# Side-chain swaps in a minibinder against a Myroides DUF7832 protein

The target is a DUF7832 domain-containing protein from Myroides.

Target sequence: MVKYDDYEWHHSGDFPIDLEHEKGITHIGFFFTWCAVNDLISEAVLEKYREDITAIKKKRLLGGHFLLDFFEGCLLSEQLSEQGNAFVHEYYDGLGSLEGKFSYLDDYIKTFNLNRPDRAYYLDDCWENYFEIEEVIDHRYQQWIEINGKS

Starting binder: MMTKAELKESILKGLRTRLFTLIIYIHALEQYIEENGDESFRGALEELKRQADETRIAMYAVNQIQ

Here is the predicted structure of the unmutated complex.
Amino acid sequence: MVKYDDYEWHHSGDFPIDLEHEKGITHIGFFFTWCAVNDLISEAVLEKYREDITAIKKKRLLGGHFLLDFFEGCLLSEQLSEQGNAFVHEYYDGLGSLEGKFSYLDDYIKTFNLNRPDRAYYLDDCWENYFEIEEVIDHRYQQWIEINGKS
Amino acid sequence: MMTKAELKESILKGLRTRLFTLIIYIHALEQYIEENGDESFRGALEELKRQADETRIAMYAVNQIQ
């Protein structure tokens, strides 16, 4: 099992002292939401949490709330399909190439223009913001599929 | 007593926090340079990019530990 991210990890950096720890979930939850919408959730999680995953896909529940409620705010390899885990490995931190030029974290920061460390965690965890990053992740996923779908 | 898995997680926690912070700093400098046409921070920008690359390499190495 691999832990890709944890909302509490962000508490110890430049995280504002007066901001609730749950605000470290936003970027994590958006990525999980995207995975659920694109059918990249593991069979085990889908079967155990079918109503919750359905609610995410119907835009009734944001993935960050789901992760906080059931997975202690963590993004874990056990939550994702084999395809989902392969994509996370390539994209989330940019580990798929040593150049690191297209990572989810880079895309998140640039999409929302999070150019101040003391304000970066204040992005609202809402569907309007999710839809902005969704388009970006969609594009990266299609690029990744075209490269790997030929093998 | 810390297990191998707990040590690995502790190291990755530190590296990811550092990486997220570096990405924010890099974006802030890129935007400042673009908006103001002021290249005085270019050297610092390139150094921060180098540090981000080093951090990713370290994360990759730690992720390979079984």
């Amino acid at each position: 099992m691999v832990k890709y991210d944890d909302y509490e990890w962000h508490h110890s950096g430049d995280f504002p002292i007066d901001l609730e720890h749950e605000k470290g979930i936003t970027h994590i939850g958006f990525f999980f939401t995207w995975c659920a919408v694109n059918d990249l959730i593991s069979e085990a999680v889908l079967e155990k949490y079918r109503e919750d995953i359905t609610a995410i896909k119907k835009k009734r529940l944001l993935g960050g709330h789901f992760l906080l409620d059931f997975f202690e705010g963590c993004l874990l390899s056990e939550q994702l399909s084999e395809q989902g885990n392969a994509f996370v490995h390539e994209y989330y931190d940019g580990l798929g190439s040593l150049e690191g030029k297209f990572s989810y974290l880079d895309d998140y920061i640039k999409t929302f223009n999070l150019n101040r460390p003391d304000r970066a965690y204040y992005l609202d965890d809402c569907w309007e913001n999710y839809f902005e990053i969704e388009e970006v992740i969609d594009h990266r996923y299609q690029q990744w599929i075209e490269i790997n779908g030929k093998s | 007593m810390m297990t191998k898995a707990e040590l690995k997680e502790s190291i990755l926690k530190g590296l990811r926090t550092r990486l997220f912070t570096l990405i924010i700093y890099i974006h802030a400098l890129e935007q400042y340079i673009e908006e103001n046409g002021d290249e005085s921070f270019r050297g610092a920008l390139e150094e921060l990019k180098r540090q981000a690359d080093e951090t990713r390499i370290a994360m990759y190495a730690v992720n390979q530990i079984q």

All structures and binding outcomes here are computed predictions, not measurements.

## Trial 1: Phe20His/Thr21His/Asp53Glu

Predicted binding with Phe20His/Thr21His/Asp53Glu worsens, so the starting design remains the incumbent, the best so far and the basis for the next trial. On the binder's first helix, Phe20 lies against target His10, Leu105, Ile109 and Tyr121. The smaller, more polar histidine keeps only Leu105 and Tyr121. Binder His21 settles against target Asp14, while position 53, on the second helix, makes no lasting contact either way. Lost hydrophobic packing is a likely cause, though the swaps are not separated.

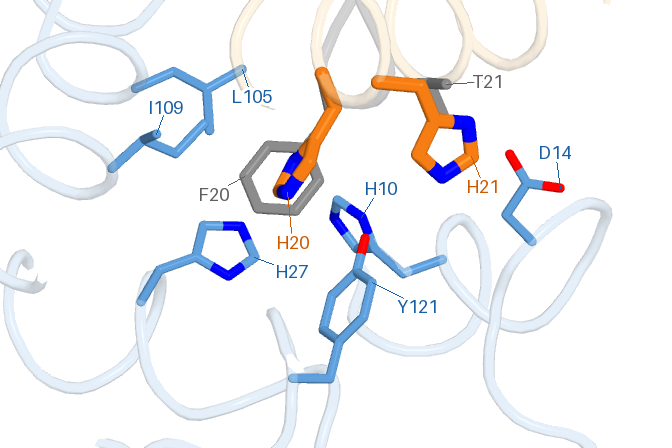
Phe20His and Thr21His near target His10, Asp14, Leu105, Ile109 and Tyr121, with old side chains gray, new ones orange and target residues blue. The close-ups each come from a single predicted structure, whose polar contacts are dashed; the text follows the consensus of the predictions, so the two can differ.

## Trial 2: Ile24Lys/Glu30Ala/Arg56Asn

Ile24Lys/Glu30Ala/Arg56Asn, placed in the incumbent, shifts predicted binding sharply for the worse and is discarded. Binder Ile24 originally meets target Ile109, Pro117 and Ala120, and binder Glu30 grazes target Lys110. From the second helix, Arg56 bonds to target Asp106 and the Asp93 backbone. The variant cannot be placed reliably on the target, so its contacts are unknown. A charge on a nonpolar patch and the missing arginine could both contribute.

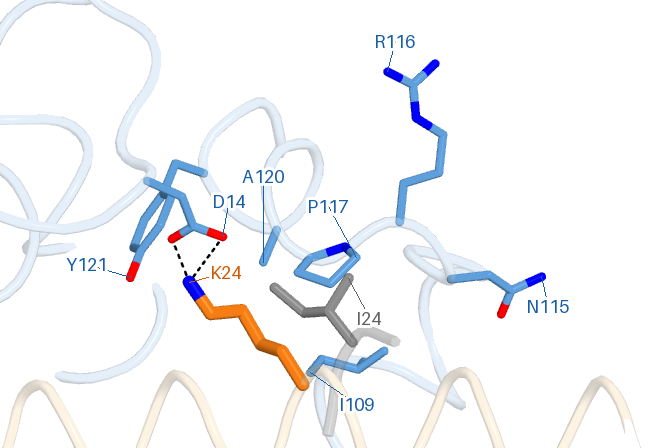
Ile24Lys with target Ile109, Pro117 and Ala120.

## Trial 3: Glu9Met

Once Glu9Met is made, the binder is expected to grip the target more tightly than the incumbent does. Glu9, early in the first helix, forms a salt bridge with target Lys3 but sits near the like charge of target Asp6. Methionine still rests against Lys3 and also reaches target Trp9. Relief of repulsion and added nonpolar contact plausibly outweigh the lost ion pair. The swap is carried forward.

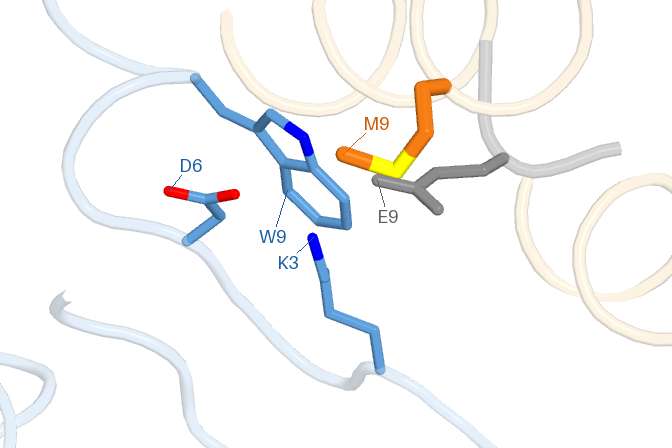
Glu9Met beside target Lys3, Asp6 and Trp9.

## Trial 4: Lys13Tyr/Ile24Met/Glu30Gln

The predicted consequence of Lys13Tyr/Ile24Met/Glu30Gln is greatly weakened binding, and the incumbent stands. Binder Tyr13 leans on target Trp9, as lysine does. In the incumbent, Ile24 touches target Ile109, Asn115, Arg116, Pro117 and Ala120, but methionine gives up Asn115 and Arg116. Binder Gln30 loses a glancing contact with target Lys110. A poorer fit to the target loop may matter, but no single swap can be blamed.

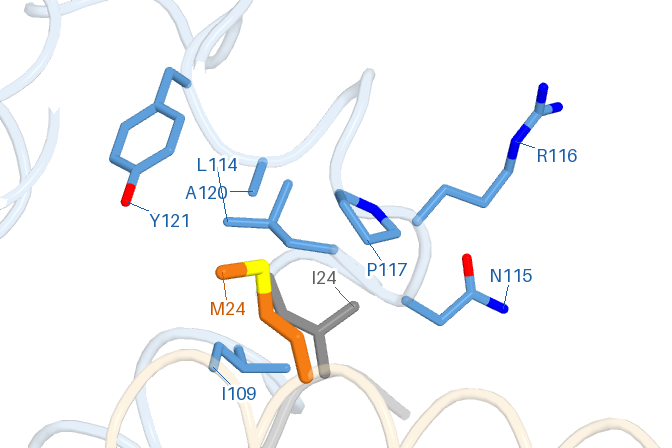
Ile24Met among target Ile109, Asn115, Arg116, Pro117 and Ala120.

## Trial 5: Leu19Pro

The modelled outcome for Leu19Pro, compared with the incumbent, is a large loss. Binder Leu19 only brushes target Asp93 and Leu105, so losing those contacts seems too little to explain it. Proline lacks a backbone amide hydrogen and probably distorts the middle of the first helix. Contacts shift elsewhere too, with binder Arg56 losing its hydrogen bond to target Asp93. Leucine stays.

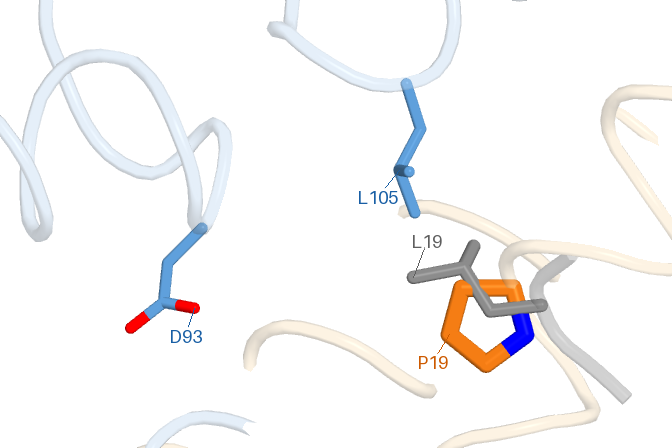
Leu19Pro near target Asp93 and Leu105.

## Trial 6: Leu12Phe/Ile23Tyr/Ala28Asn

Computed affinity after Leu12Phe/Ile23Tyr/Ala28Asn is reduced, and the set is dropped. Binder position 12 trades target Trp9 for Leu95. Binder Tyr23 keeps target Leu105, Asp106 and Ile109, and binder Asn28 adds a hydrogen bond to the target Asn115 backbone. Meanwhile, binder Arg16 loses target Trp9, and binder Phe20 loses target His10 and His27. The bulkier rings may unsettle their neighbors.

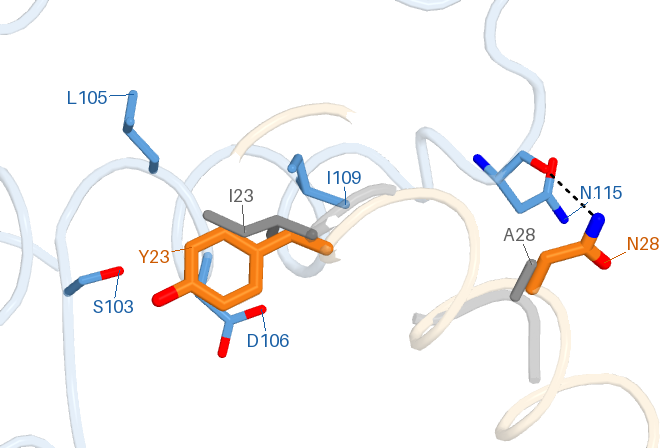
Ile23Tyr and Ala28Asn with target Leu105, Asp106, Ile109 and Asn115.

## Trial 7: Arg56Glu

Binding with Arg56Glu is predicted to worsen. Binder Arg56 donates a hydrogen bond to the backbone of target Asp93 and pairs with target Asp106. Glutamate can do neither, and merely skims target Asp93, Gly94 and Leu95. A shorter, negative side chain appears ill suited to this acidic region, and arginine is retained.

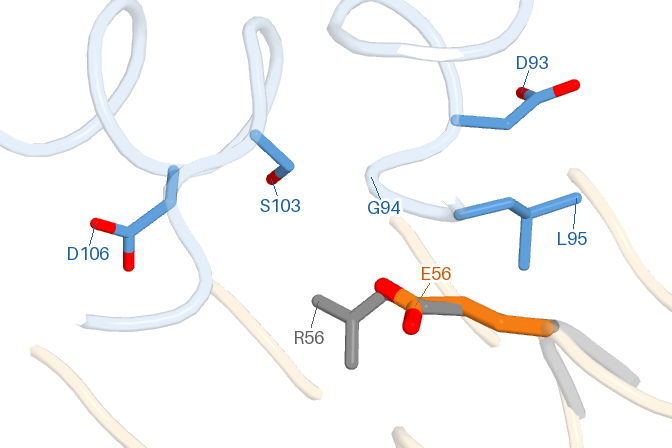
Arg56Glu near target Asp93, Gly94, Leu95 and Asp106.

## Trial 8: Arg16His/Ile24Tyr/Glu30Leu

Introducing Arg16His/Ile24Tyr/Glu30Leu shifts modelled binding unfavorably, leaving the incumbent in place. Binder Arg16 forms salt bridges with target Asp5 and Asp93 and hydrogen-bonds to the target Tyr4 backbone. Histidine replaces these with a hydrogen bond to Asp5. Binder Tyr24 gains target Leu114 but loses Arg116, and binder Leu30 has no stable partner. Binder Phe20 also parts from target Ile109 and Tyr121. Lost charge pairing and disturbed packing are both plausible causes.

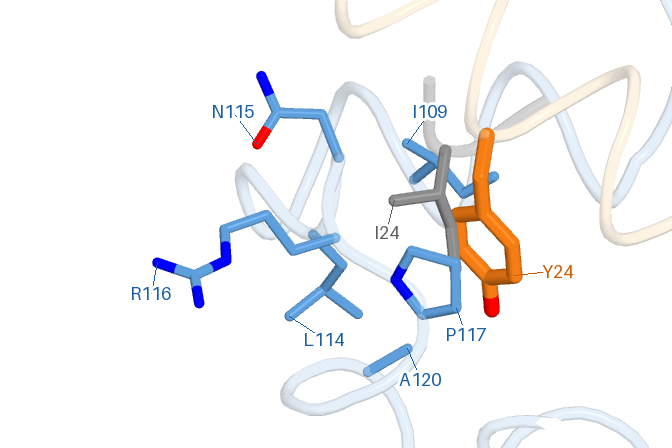
Ile24Tyr among target Ile109, Leu114, Asn115, Arg116 and Pro117.

## Trial 9: Arg16Lys/Thr17Ile/Ile23Leu

With Arg16Lys/Thr17Ile/Ile23Leu made, the binder is predicted to hold the target more tightly than the incumbent does. Binder Lys16 keeps the bonds to target Tyr4 and Asp93 but lets go of Asp5 and His10. At binder position 17, a hydrogen bond to the target Trp9 backbone gives way to packing against Trp9 and His10. Binder Leu23 retains target Leu105 and Asp106 but not Ile109, and binder Arg56 loses its salt bridge while gaining target Leu95 and Gly100. Better cover of the aromatic rings may explain the gain, but credit belongs to the set, which joins Met9 in the new incumbent.

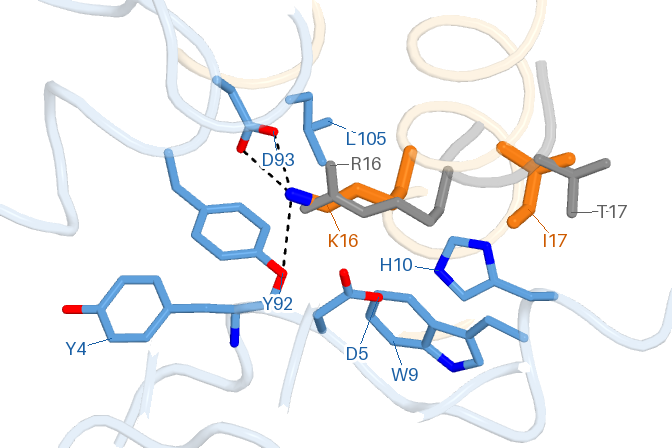
Arg16Lys and Thr17Ile beside target Tyr4, Asp5, Trp9, His10 and Asp93.

## Trial 10: Ile17Gly

The expected consequence of Ile17Gly is weakened binding. Glycine has no side chain to lay against target Trp9 and His10, and binder Met9 loses Trp9 as well. This supports a packing role for isoleucine, although glycine may also loosen the helix. The incumbent keeps Ile17.

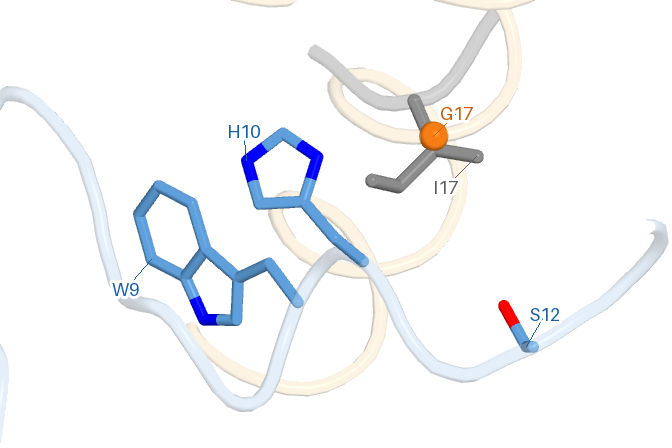
Ile17Gly with target Trp9, His10 and Ser12.

## Trial 11: Lys16Arg/Phe20Asp/Ile24Val

Against the incumbent, the computed outcome for Lys16Arg/Phe20Asp/Ile24Val is a heavy loss, and none is kept. Binder Arg16 regains the salt bridge to target Asp5, and binder Val24 touches the same residues as isoleucine. Binder Asp20 hydrogen-bonds to target His10 and Tyr121 but forfeits the ring's packing. It is the likeliest cause, since hydrogen bonds often fail to repay the cost of stripping water from a carboxylate.

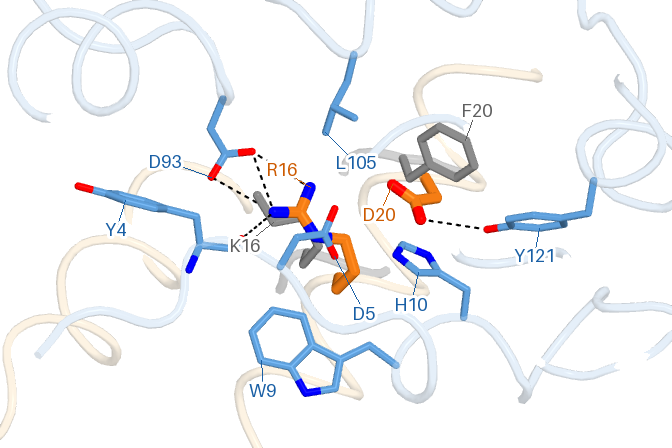
Lys16Arg and Phe20Asp near target Asp5, His10, Asp93, Leu105 and Tyr121.

## Trial 12: Leu12Tyr

Predicted affinity after Leu12Tyr is essentially unchanged. Binder Leu12 hardly reaches target Trp9, whereas tyrosine lies against it and hydrogen-bonds to target Asp93. The contacts do not explain why these additions bring no benefit. The swap is not adopted.

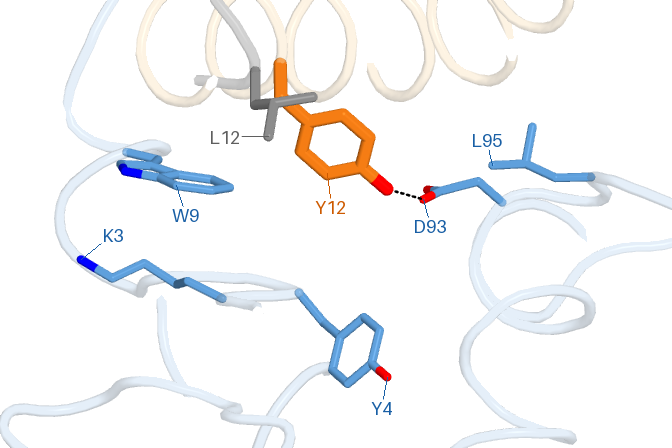
Leu12Tyr beside target Trp9, Asp93 and Leu95.

## Trial 13: Lys13Tyr

Modelled binding with Lys13Tyr alone worsens. Both binder side chains rest on target Trp9, and tyrosine adds a hydrogen bond to target Ser12, so the contacts offer no reason for the decline. Lysine's positive charge may suit this generally acidic target, and it remains in place.

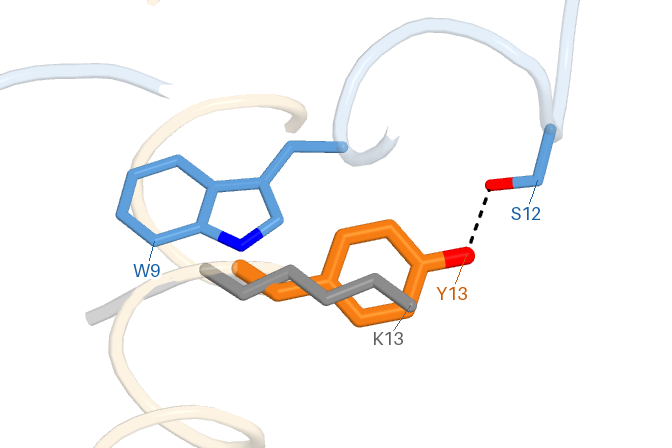
Lys13Tyr with target Trp9 and Ser12.

## Trial 14: Phe20Thr

Phe20Thr, placed in the incumbent, moves predicted binding steeply downward and is rejected. Threonine only grazes target His10, Leu105, Ile109 and Tyr121, all of which the binder's phenyl ring engages. This isolates the position suspected in trials 1 and 11, and suggests that the site needs a large hydrophobic group to fill it.

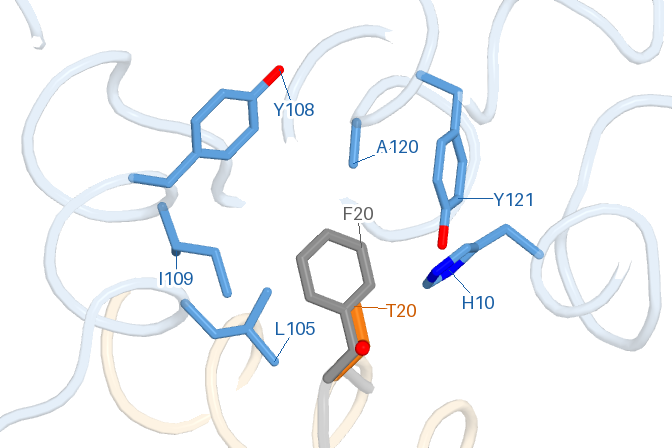
Phe20Thr among target His10, Leu105, Ile109 and Tyr121.

## Trial 15: Gln31Glu

Once Gln31Glu is made, the expected grip on the target is looser than the incumbent's. Late in the binder's first helix, either residue hydrogen-bonds to target Asn113 and Asn115, so the partners do not account for the difference. Glutamate's charge, or its inability to donate a side-chain hydrogen bond, may be responsible. Glutamine stays.

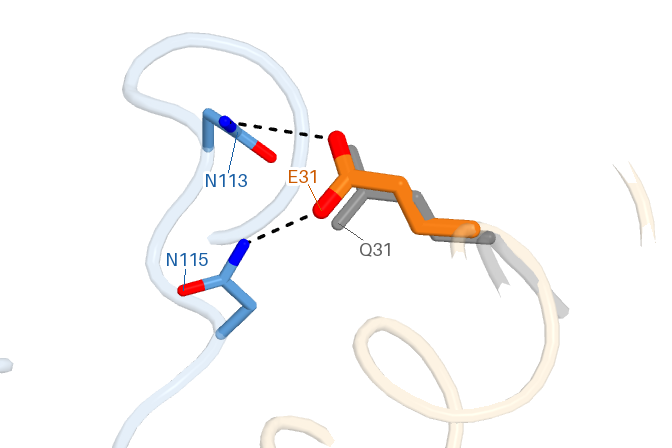
Gln31Glu beside target Asn113 and Asn115.

## Trial 16: Leu23Met

The computed consequence of Leu23Met is weaker binding. Methionine keeps target Asp106 but loses Leu105, and binder Phe20 slips from target His10. Branched leucine seems to fit this target helix better than a flexible chain of similar size, and it is retained.

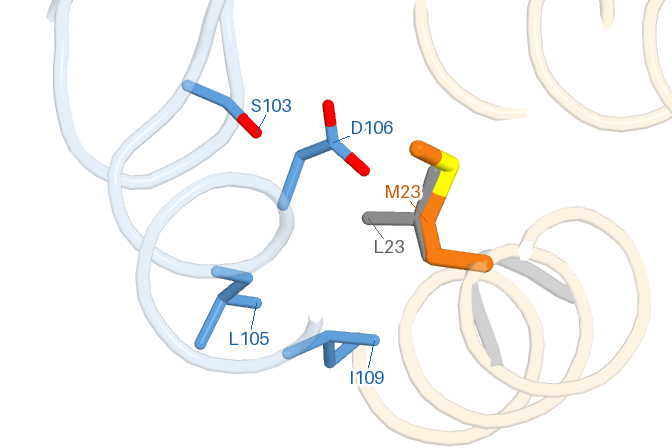
Leu23Met near target Leu105, Asp106 and Ile109.

## Trial 17: His27Ile

The predicted outcome for His27Ile, relative to the incumbent, is a large loss. Binder His27 spans Ile109 and Lys110 on the target helix and Asn113 and Asn115 in the following loop, hydrogen-bonding to Asn113. Isoleucine keeps only the helix contacts. The loop apparently needs a polar partner here, and histidine stays.

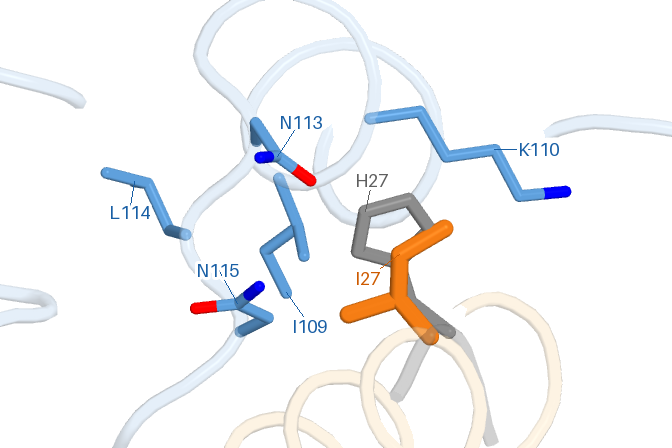
His27Ile with target Ile109, Lys110, Asn113 and Asn115.

## Trial 18: Leu23Gln

Modelled affinity after Leu23Gln is greatly reduced, and the incumbent stands. Binder Gln23 gains a hydrogen bond to target Ser103 but, like methionine, loses target Leu105. Binder Arg56 also leaves target Gly100. The steeper fall than with methionine suggests that polarity here adds a penalty to poor shape.

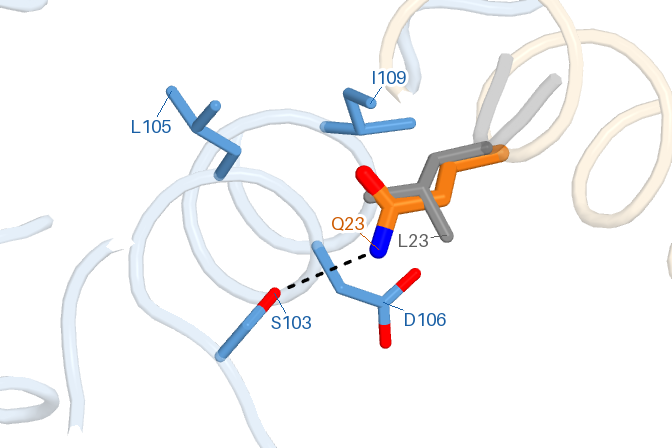
Leu23Gln beside target Ser103, Leu105 and Asp106.

## The final design

The best design carries Glu9Met/Arg16Lys/Thr17Ile/Ile23Leu and is predicted to bind far better than the start.

Final binder: MMTKAELKMSILKGLKIRLFTLLIYIHALEQYIEENGDESFRGALEELKRQADETRIAMYAVNQIQ

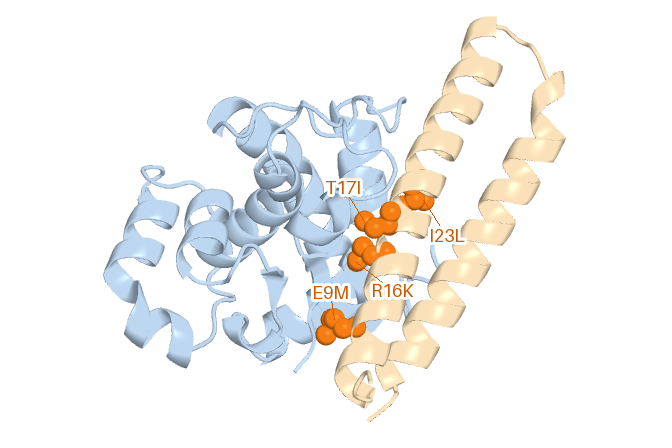
The final complex, with the target pale blue, the binder pale orange and side chains that differ from the start as orange spheres.

## What this target wants from a binder

The predictions favor a helix with a hydrophobic center. Binder position 20 does best with phenylalanine against target His10, Leu105, Ile109 and Tyr121. Around it sit branched nonpolar residues: Ile17 on target Trp9 and His10, Leu23 on target Leu105, and Ile24 on target Ile109 and Pro117, although position 24 is never varied alone. At binder position 9, near target Asp6, methionine is preferred to glutamate.

Around that center, the predictions favor positive charge and neutral hydrogen-bonding groups. Binder Lys16 and Arg56 engage target Asp93, binder Lys13 covers target Trp9, and binder His27 and Gln31 meet the target's Asn113 and Asn115.

They disfavor small or polar residues at binder position 20, methionine or glutamine at 23, isoleucine at 27, tyrosine at 13, glutamate at 31 or 56, and glycine or proline in the middle of the first helix. In these models, a new hydrogen bond is no dependable substitute for well-fitted nonpolar packing.